The target was the ribonuclease VapC from Acidobacteriota.

Target sequence: MTSILIDSDILIEVSRGRDAGLVTKWDSLARSQAVLVCSPVTVAELWHGARPQEHKILEDLFAVIQCVPIDLEIGRRAGDYLRVFAKSHSVELGDALIAATASLHGLELWTRNRRHYPMKGLAFF

Starting nanobody binder, numbered sequentially along the chain: EVQLVESGGGLVQAGGSLRLSCAASGFTIDGRNSYWYRQAPGKEREWVAAILKSGITLYADSVKGRFTISRDNSKNTVYLQMNSLKPEDTAVYYCNVRSLSGGRGAENYWGQGTQVTVSS

Co-folded model of the target and the binder:
């Protein structure tokens, strides 16, 4: 098993249960030996969009996920990504920070939106 | 030949400390993610701590504040300092070192394990 950085779109779908395949894959990973990781960007996005009745579900999700902080080096690499890809691939700041986190820490990125991650050297789950 | 060898396990009383070592040979741990796992009798193996290639450390909630993972690249060795040990920490402790493989798992090395027993 490996360290998996989970993008916001995955956790949104898992929290709402609309994609049975993703929920099944999530359940399998949560019981596995995988180290599950997220970015503060993802934490912010999930809590921003959360309805009051979803708070318990989110707390349960984040209880089994390690949050990796964003530092200067991640910020710099995200800036480099934006300079190259923001216009050509509609890469936003959140995407760039997540990609930089995956790259710098050697994490496999789990996302449904690979088009947002054109950066070379990324490993996908 | 590629090998990971754990050492430093033993019998210790609750409240005590142990330091585990994981010496790698046949490859370098620099640039790779390193992990400690443990398996208690009758339980599934569980993750304990990680040190990522970047130097960032991560810990399972059950050991946070008591255990410290570290790496000495010059000795090609990963360490787990275990303080304030509890009977619940009794397990075989395994070292694991991985390289990023895009999901294929081609470089995923495990040690043989070292027994830690914490008596009440």
């Amino acid at each position: 098993m490996t360290s998996i950085l989970i993008d916001s779109d995955i956790l949104i779908e898992v929290s709402r249960g609309r994609d049975a395949g993703l929920v099944t894959k999530w359940d399998s990973l949560a019981r596995s030996q995988a180290v599950l990781v997220c970015s503060p960007v993802t934490v912010a996005e999930l809590w921003h969009g959360a309805r009051p009745q979803e708070h318990k579900i989110l707390e349960d999700l984040f209880a089994v996920i390690q949050c990796v902080p964003i530092d200067l080096e991640i910020g710099r690499r995200a800036g480099d990504y934006l300079r190259v890809f923001a216009k050509s691939h509609s890469v936003e700041l959140g995407d760039a920070l997540i990609a930089a986190t995956a790259s710098l820490h050697g994490l496999e990125l789990w996302t449904r939106n690979r088009r947002h991650y054109p950066m070379k050297g990324l490993a996908f789950f | 030949e590629v090998q990971l060898v754990e050492s430093g396990g033993g019998l210790v009383q609750a409240g005590g400390s142990l330091r585990l070592s994981c010496a790698a040979s046949g490859f370098t741990i620099d640039g790779r993610n390193s992990y400690w796992y443990r398996q208690a009798p009758g339980k599934e193996r569980e993750w304990v701590a990680a040190i990522l290639k970047s130097g960032i450390t991560l810990y399972a909630d059950s050991v946070k504040g008591r255990f410290t993972i570290s790496r000495d690249n010059s000795k090609n060795t990963v360490y787990l300092q275990m303080n304030s040990l509890k009977p619940e920490d009794t397990a075989v402790y395994y070292c694991n070192v991985r390289s990023l493989s895009g999901g294929r798992g081609a470089e995923n090395y495990w040690g043989q394990g070292t027994q830690v027993t914490v008596s009440s």

All structures and binding effects were computational predictions rather than experimental measurements.

In terms of predicted binding, the binder mutant I56Y/L100V was an improvement over the starting design. In CDR2, Y56 kept isoleucine's contact with target H105 and also reached V68 and P69, suggesting that a broad ring suited this largely nonpolar patch. In CDR3, the shorter V100 retained target G106 but released L107 and A123. Neither mutation could be credited alone, and both entered the reference, the best design so far.

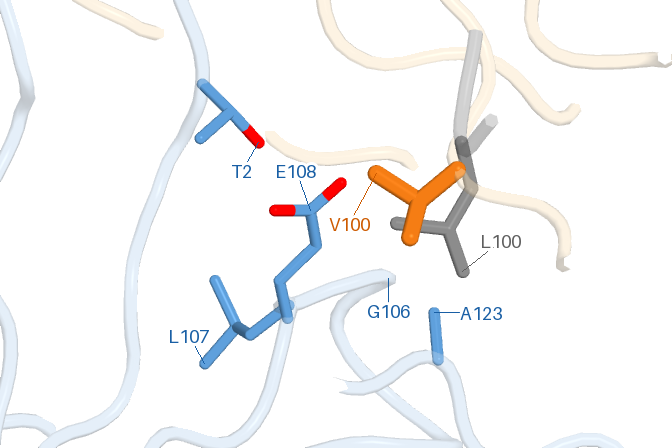
L100V near target G106, L107 and A123, with the old side chain gray, the new one orange and target residues blue. Each close-up shows one of several predicted models, with close polar atoms joined by dashes; the text counts only contacts that most of the models share.

It seemed from the model that L52F/S101D, when placed in the reference, was favorable to binding. In CDR2, F52 covered target H105 and L107 as leucine had and extended to S3, plausibly filling the space better. Binder S101 had only grazed target A123, and D101 found no lasting partner. Binder N33 also regained a hydrogen bond to the target H105 backbone. Both mutations were carried forward.

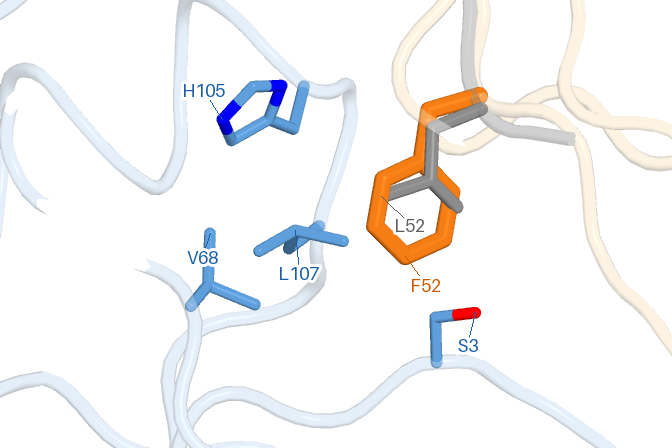
L52F beside target S3, H105 and L107.

As far as predicted binding went, Y35Q/F52N was severely detrimental. Binder Y35, in CDR1, had hydrogen-bonded to target S3 and rested against V35, while F52 covered S3, H105 and L107. Replacing both rings with amides probably removed too much packing surface, although the mutant could not be positioned reliably. The reference was kept.

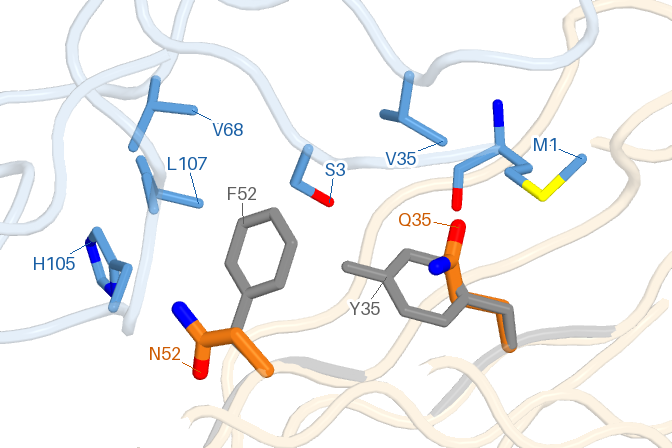
Y35Q and F52N laid onto the reference pose, near target S3, V35, H105 and L107.

On this prediction, N33L/F52L would make binding weaker. In CDR1, N33 had hydrogen-bonded to the backbone of target H105 and G106, whereas leucine, lacking a polar group, merely lay against G106. Binder L52 also gave up target S3. Either loss could have mattered, and neither mutation was retained.

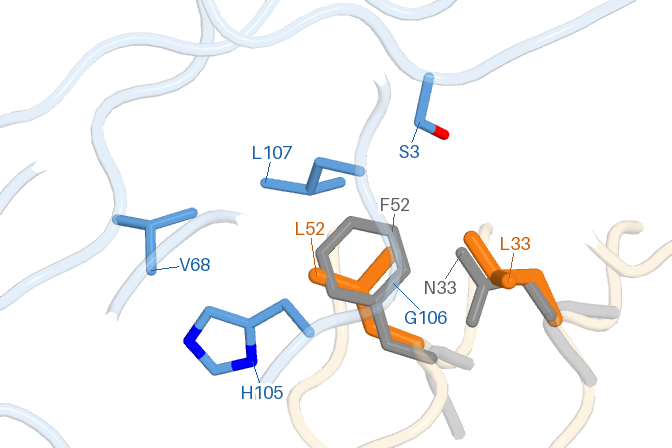
N33L and F52L beside target S3, H105, G106 and L107.

In the N33G/N96F mutant, modelled recognition of the target was poorer than in the reference. Glycine had no side chain to reproduce the bonds from N33 to the target backbone. In CDR3, F96 settled against target M1, which asparagine had only brushed, but this apparently did not compensate. The pair was discarded.

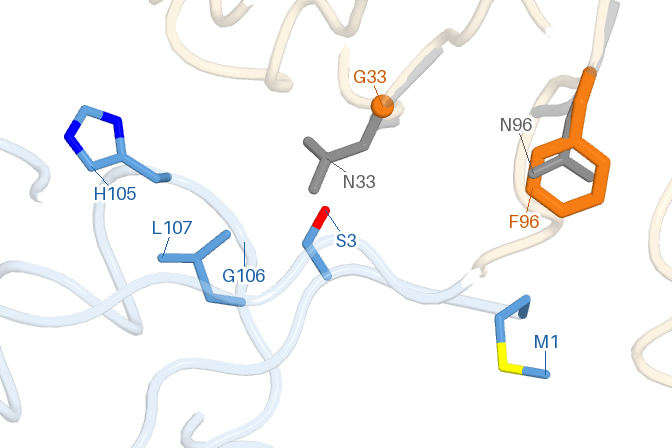
N33G and N96F near target M1, H105 and G106.

For predicted binding, the CDR3 mutant R98N/G105P was an advance on the reference. Binder N98 touched target T2 as arginine had, and neither glycine nor proline at binder position 105 engaged the target steadily. A backbone hydrogen bond appeared, however, between binder G102 and target G121, so proline may have restrained the loop in a useful shape. Both mutations joined the reference.

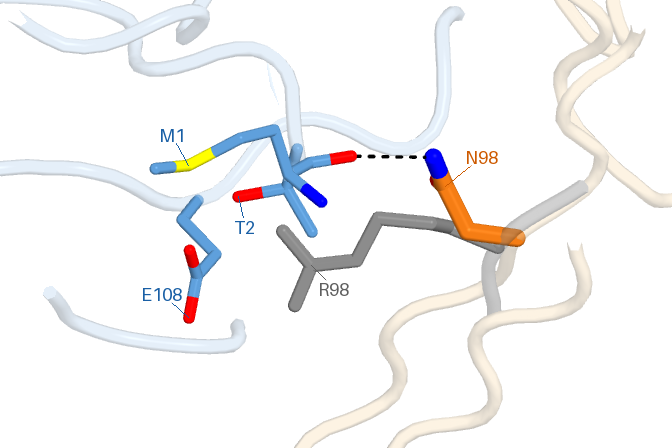
R98N beside target M1, T2 and E108.

Placed in this new reference, K53F/R104G appeared unfavorable to modelled binding. In CDR2, F53 added target L104 to lysine's contacts with H105 and G106, but could not hydrogen-bond to the S103 backbone as lysine had. Binder position 104 had no stable contact before or after, yet the neighboring G102 lost its bond to target G121, perhaps because the new glycine loosened CDR3. The reference stood.

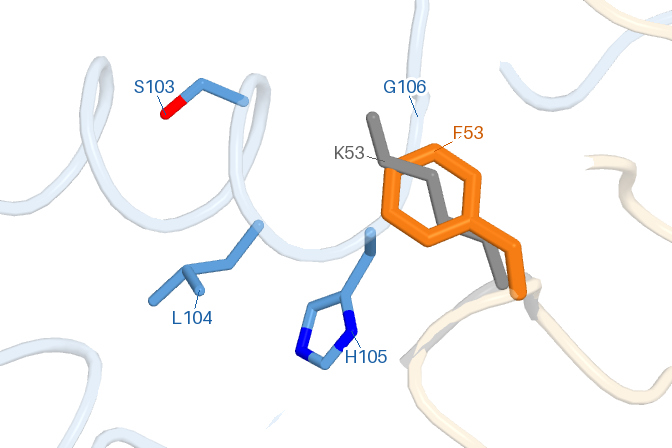
K53F beside target S103, L104, H105 and G106.

Where binding was concerned, Y35H/Y56E was predicted to be detrimental. The shorter binder H35 scarcely reached target S3 and V35, forfeiting tyrosine's hydrogen bond. Binder E56 kept target P69 and H105 but lost V68, and brought a negative charge near target D71. Reduced packing and repulsion were both plausible causes, and the mutant was set aside.

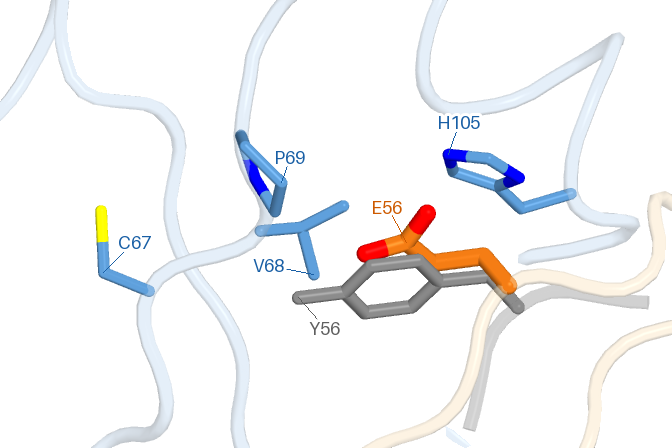
Y56E beside target V68, P69 and H105.

By this prediction, S54N/N98F would make binding much weaker. Binder S54, in CDR2, had nestled against target H105 and hydrogen-bonded to it, while N98 touched target T2. Larger side chains might have crowded either site, but no dependable binding arrangement emerged to show which. Neither was adopted.

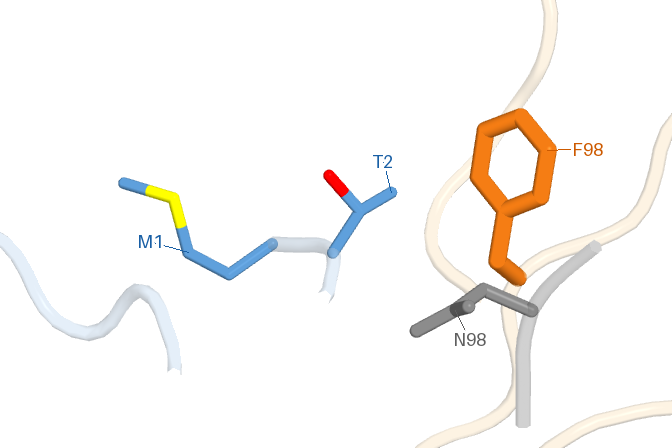
N98F laid onto the reference pose, near target M1 and T2.

In the N33T/K53Y mutant, predicted recognition was far poorer than in the reference. Binder Y53 preserved the bond to the target S103 backbone and added contact with L104. T33, though polar, only skimmed target H105 and made neither of asparagine's hydrogen bonds, suggesting that side-chain geometry mattered. Binder N98 and V100 also lost contacts, and the pair was rejected.

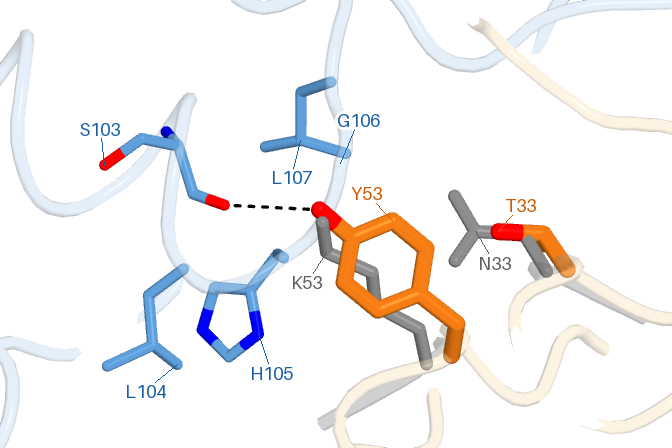
N33T and K53Y beside target S103, L104, H105 and G106.

In terms of computed binding, Y59L/N98Y was neither a clear gain nor a clear loss. Binder position 59, in CDR2, hardly met target Q66 with either side chain. Y98 kept target T2, reached M1 and hydrogen-bonded to E108, showing that a ring could fit there. Other binder residues also engaged target M1, while V100 released L107. The contacts did not explain the lack of benefit, and the reference was unchanged.

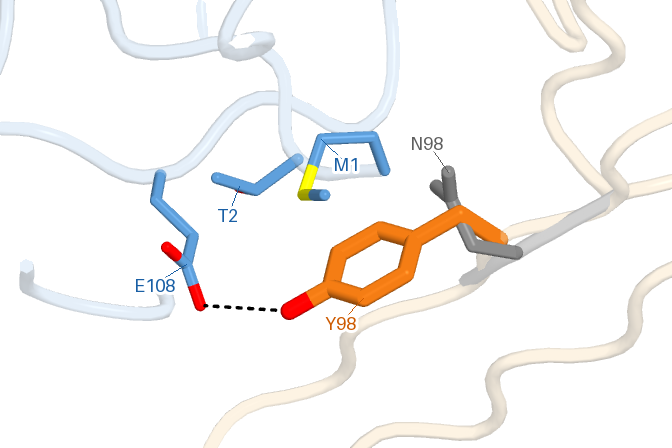
N98Y beside target M1, T2 and E108.

The model suggested that N33M/K53N was highly unfavorable to binding. Binder M33 lay against target G106 without asparagine's hydrogen bonds. The shorter N53 bonded to the target backbone at G106 instead of S103 and lost lysine's packing. The hold on this helix end probably suffered, and the G102 bond to target G121 also disappeared. Both mutations were dropped.

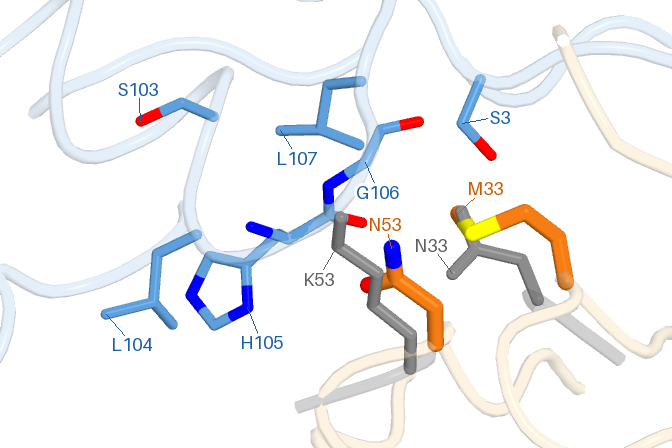
N33M and K53N near target S103, H105 and G106.

As far as modelled binding went, L58Q/V100I was strongly detrimental. In CDR2, the more polar Q58 still lay against target Q66. Binder I100 kept valine's contacts with target E108 and A123 but lost L107, and N98 left target T2. These modest shifts did not account well for so large a decline. The reference was retained.

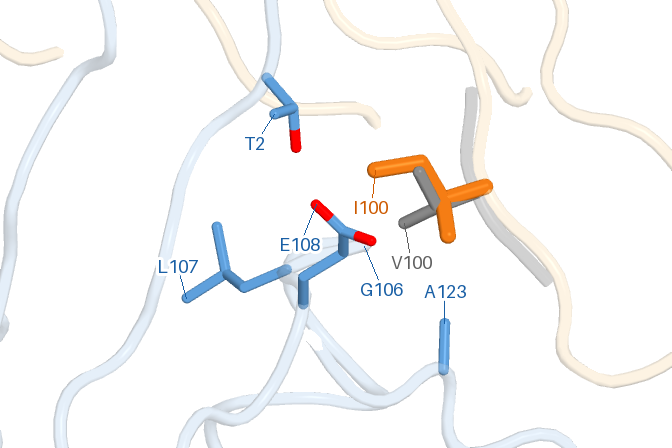
V100I beside target L107, E108 and A123.

On this prediction, F52T/L58S would weaken binding greatly. Small polar residues replaced the binder's ring over target S3, H105 and L107 and its leucine against Q66. Lost nonpolar surface was a likely cause, but the mutant's placement was too uncertain to confirm this, and it was not kept.

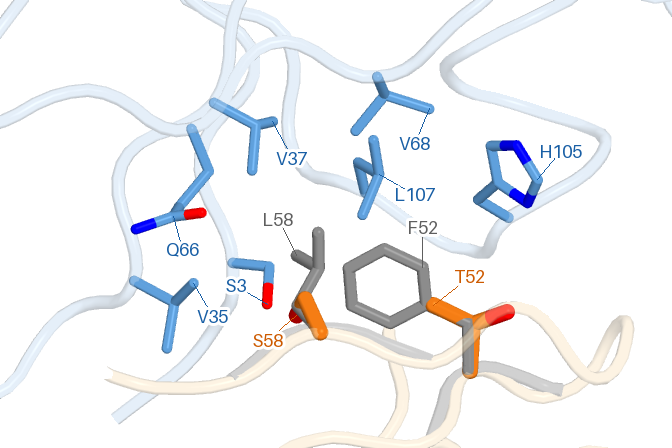
F52T and L58S laid onto the reference pose, near target S3, Q66, H105 and L107.

In the N96K/G102R mutant, computed recognition fell below that of the reference. Binder K96 reached target M1 and hydrogen-bonded to its backbone, where asparagine had made no steady contact. R102, however, lost the backbone bond to target G121, possibly because that loop shape depended on glycine's conformational freedom. N98 and V100 also shed contacts, and neither mutation was carried forward.

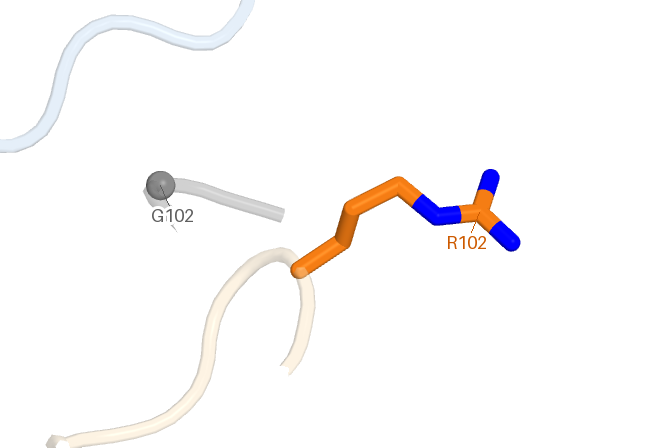
G102R, with the old binder laid onto the new pose and no target residue close enough to draw.

In terms of predicted binding, Y56I/L58Y was a large step backward. Binder I56 kept target P69 and H105 but released V68. Y58 extended beyond target Q66 to C67 and V68 and hydrogen-bonded to the C67 backbone. The contacts left the size of the decline unexplained, although a ring at position 58 apparently could not substitute for one at 56. The reference remained in place.

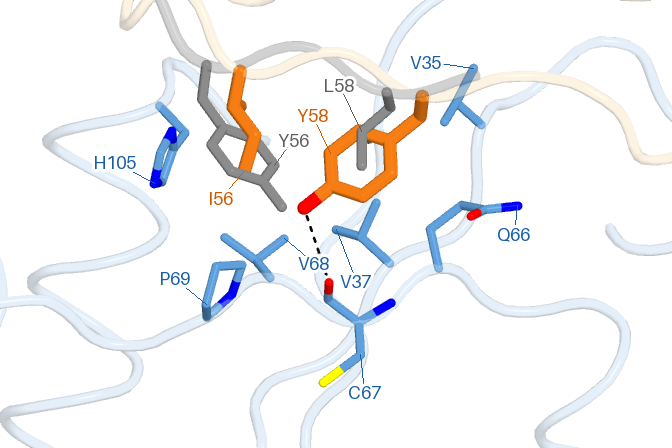
Y56I and L58Y beside target Q66, C67, V68, P69 and H105.

It seemed from the prediction that Y56L/N108L was unfavorable to binding. Binder L56 retained target V68 and H105 but missed P69, presumably lacking tyrosine's breadth. In CDR3, L108 stayed at the fringe of the target's N-terminus, much as asparagine had. Binder V100 lost target L107, and G102 lost its bond to target G121. This pair was also discarded.

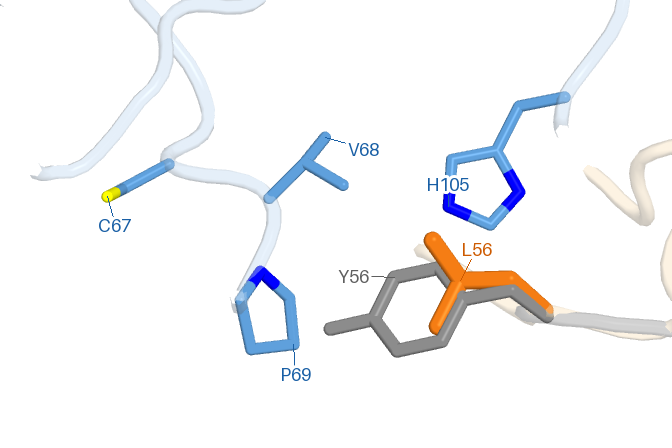
Y56L beside target V68, P69 and H105.

The best design overall carried L52F, I56Y, R98N, L100V, S101D and G105P. It was predicted to bind far better than the starting nanobody, with a confidently modelled interface.

Final sequence: EVQLVESGGGLVQAGGSLRLSCAASGFTIDGRNSYWYRQAPGKEREWVAAIFKSGYTLYADSVKGRFTISRDNSKNTVYLQMNSLKPEDTAVYYCNVNSVDGGRPAENYWGQGTQVTVSS

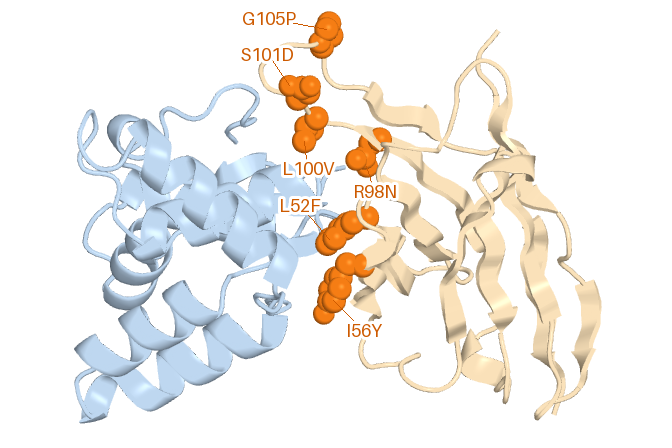
The final complex, with the target pale blue, the binder pale orange and side chains differing from the start shown as orange spheres.

Because mutations were made in pairs, preferences at single positions remained inferences. The predictions favored a binder that enclosed the helix end at target H105 with both rings and polar groups. Aromatic F52 covered target S3, H105 and L107, and Y56 spanned V68, P69 and H105. The amide of binder N33 bonded to the target backbone at H105 and G106, the long K53 reached the S103 backbone, and the small S54 bonded to H105.

Alongside this site, the predictions favored keeping binder Y35 against target S3 and V35 and leucine at 58 against Q66. The unmutated framework supplied Y37 and R45 at target Q33, and W47 at V35 and Q66. In CDR3, the favored combination placed N98 at target T2, a compact V100 against L107, E108 and A123, and G102 against the G121 backbone, possibly supported by the binder's P105.

The predictions argued against replacing N33 or K53, losing the rings at binder positions 35, 52 and 56, placing an acidic residue near target D71, or substituting G102. Additional contacts with target M1 brought no predicted gain in the mutants that made them.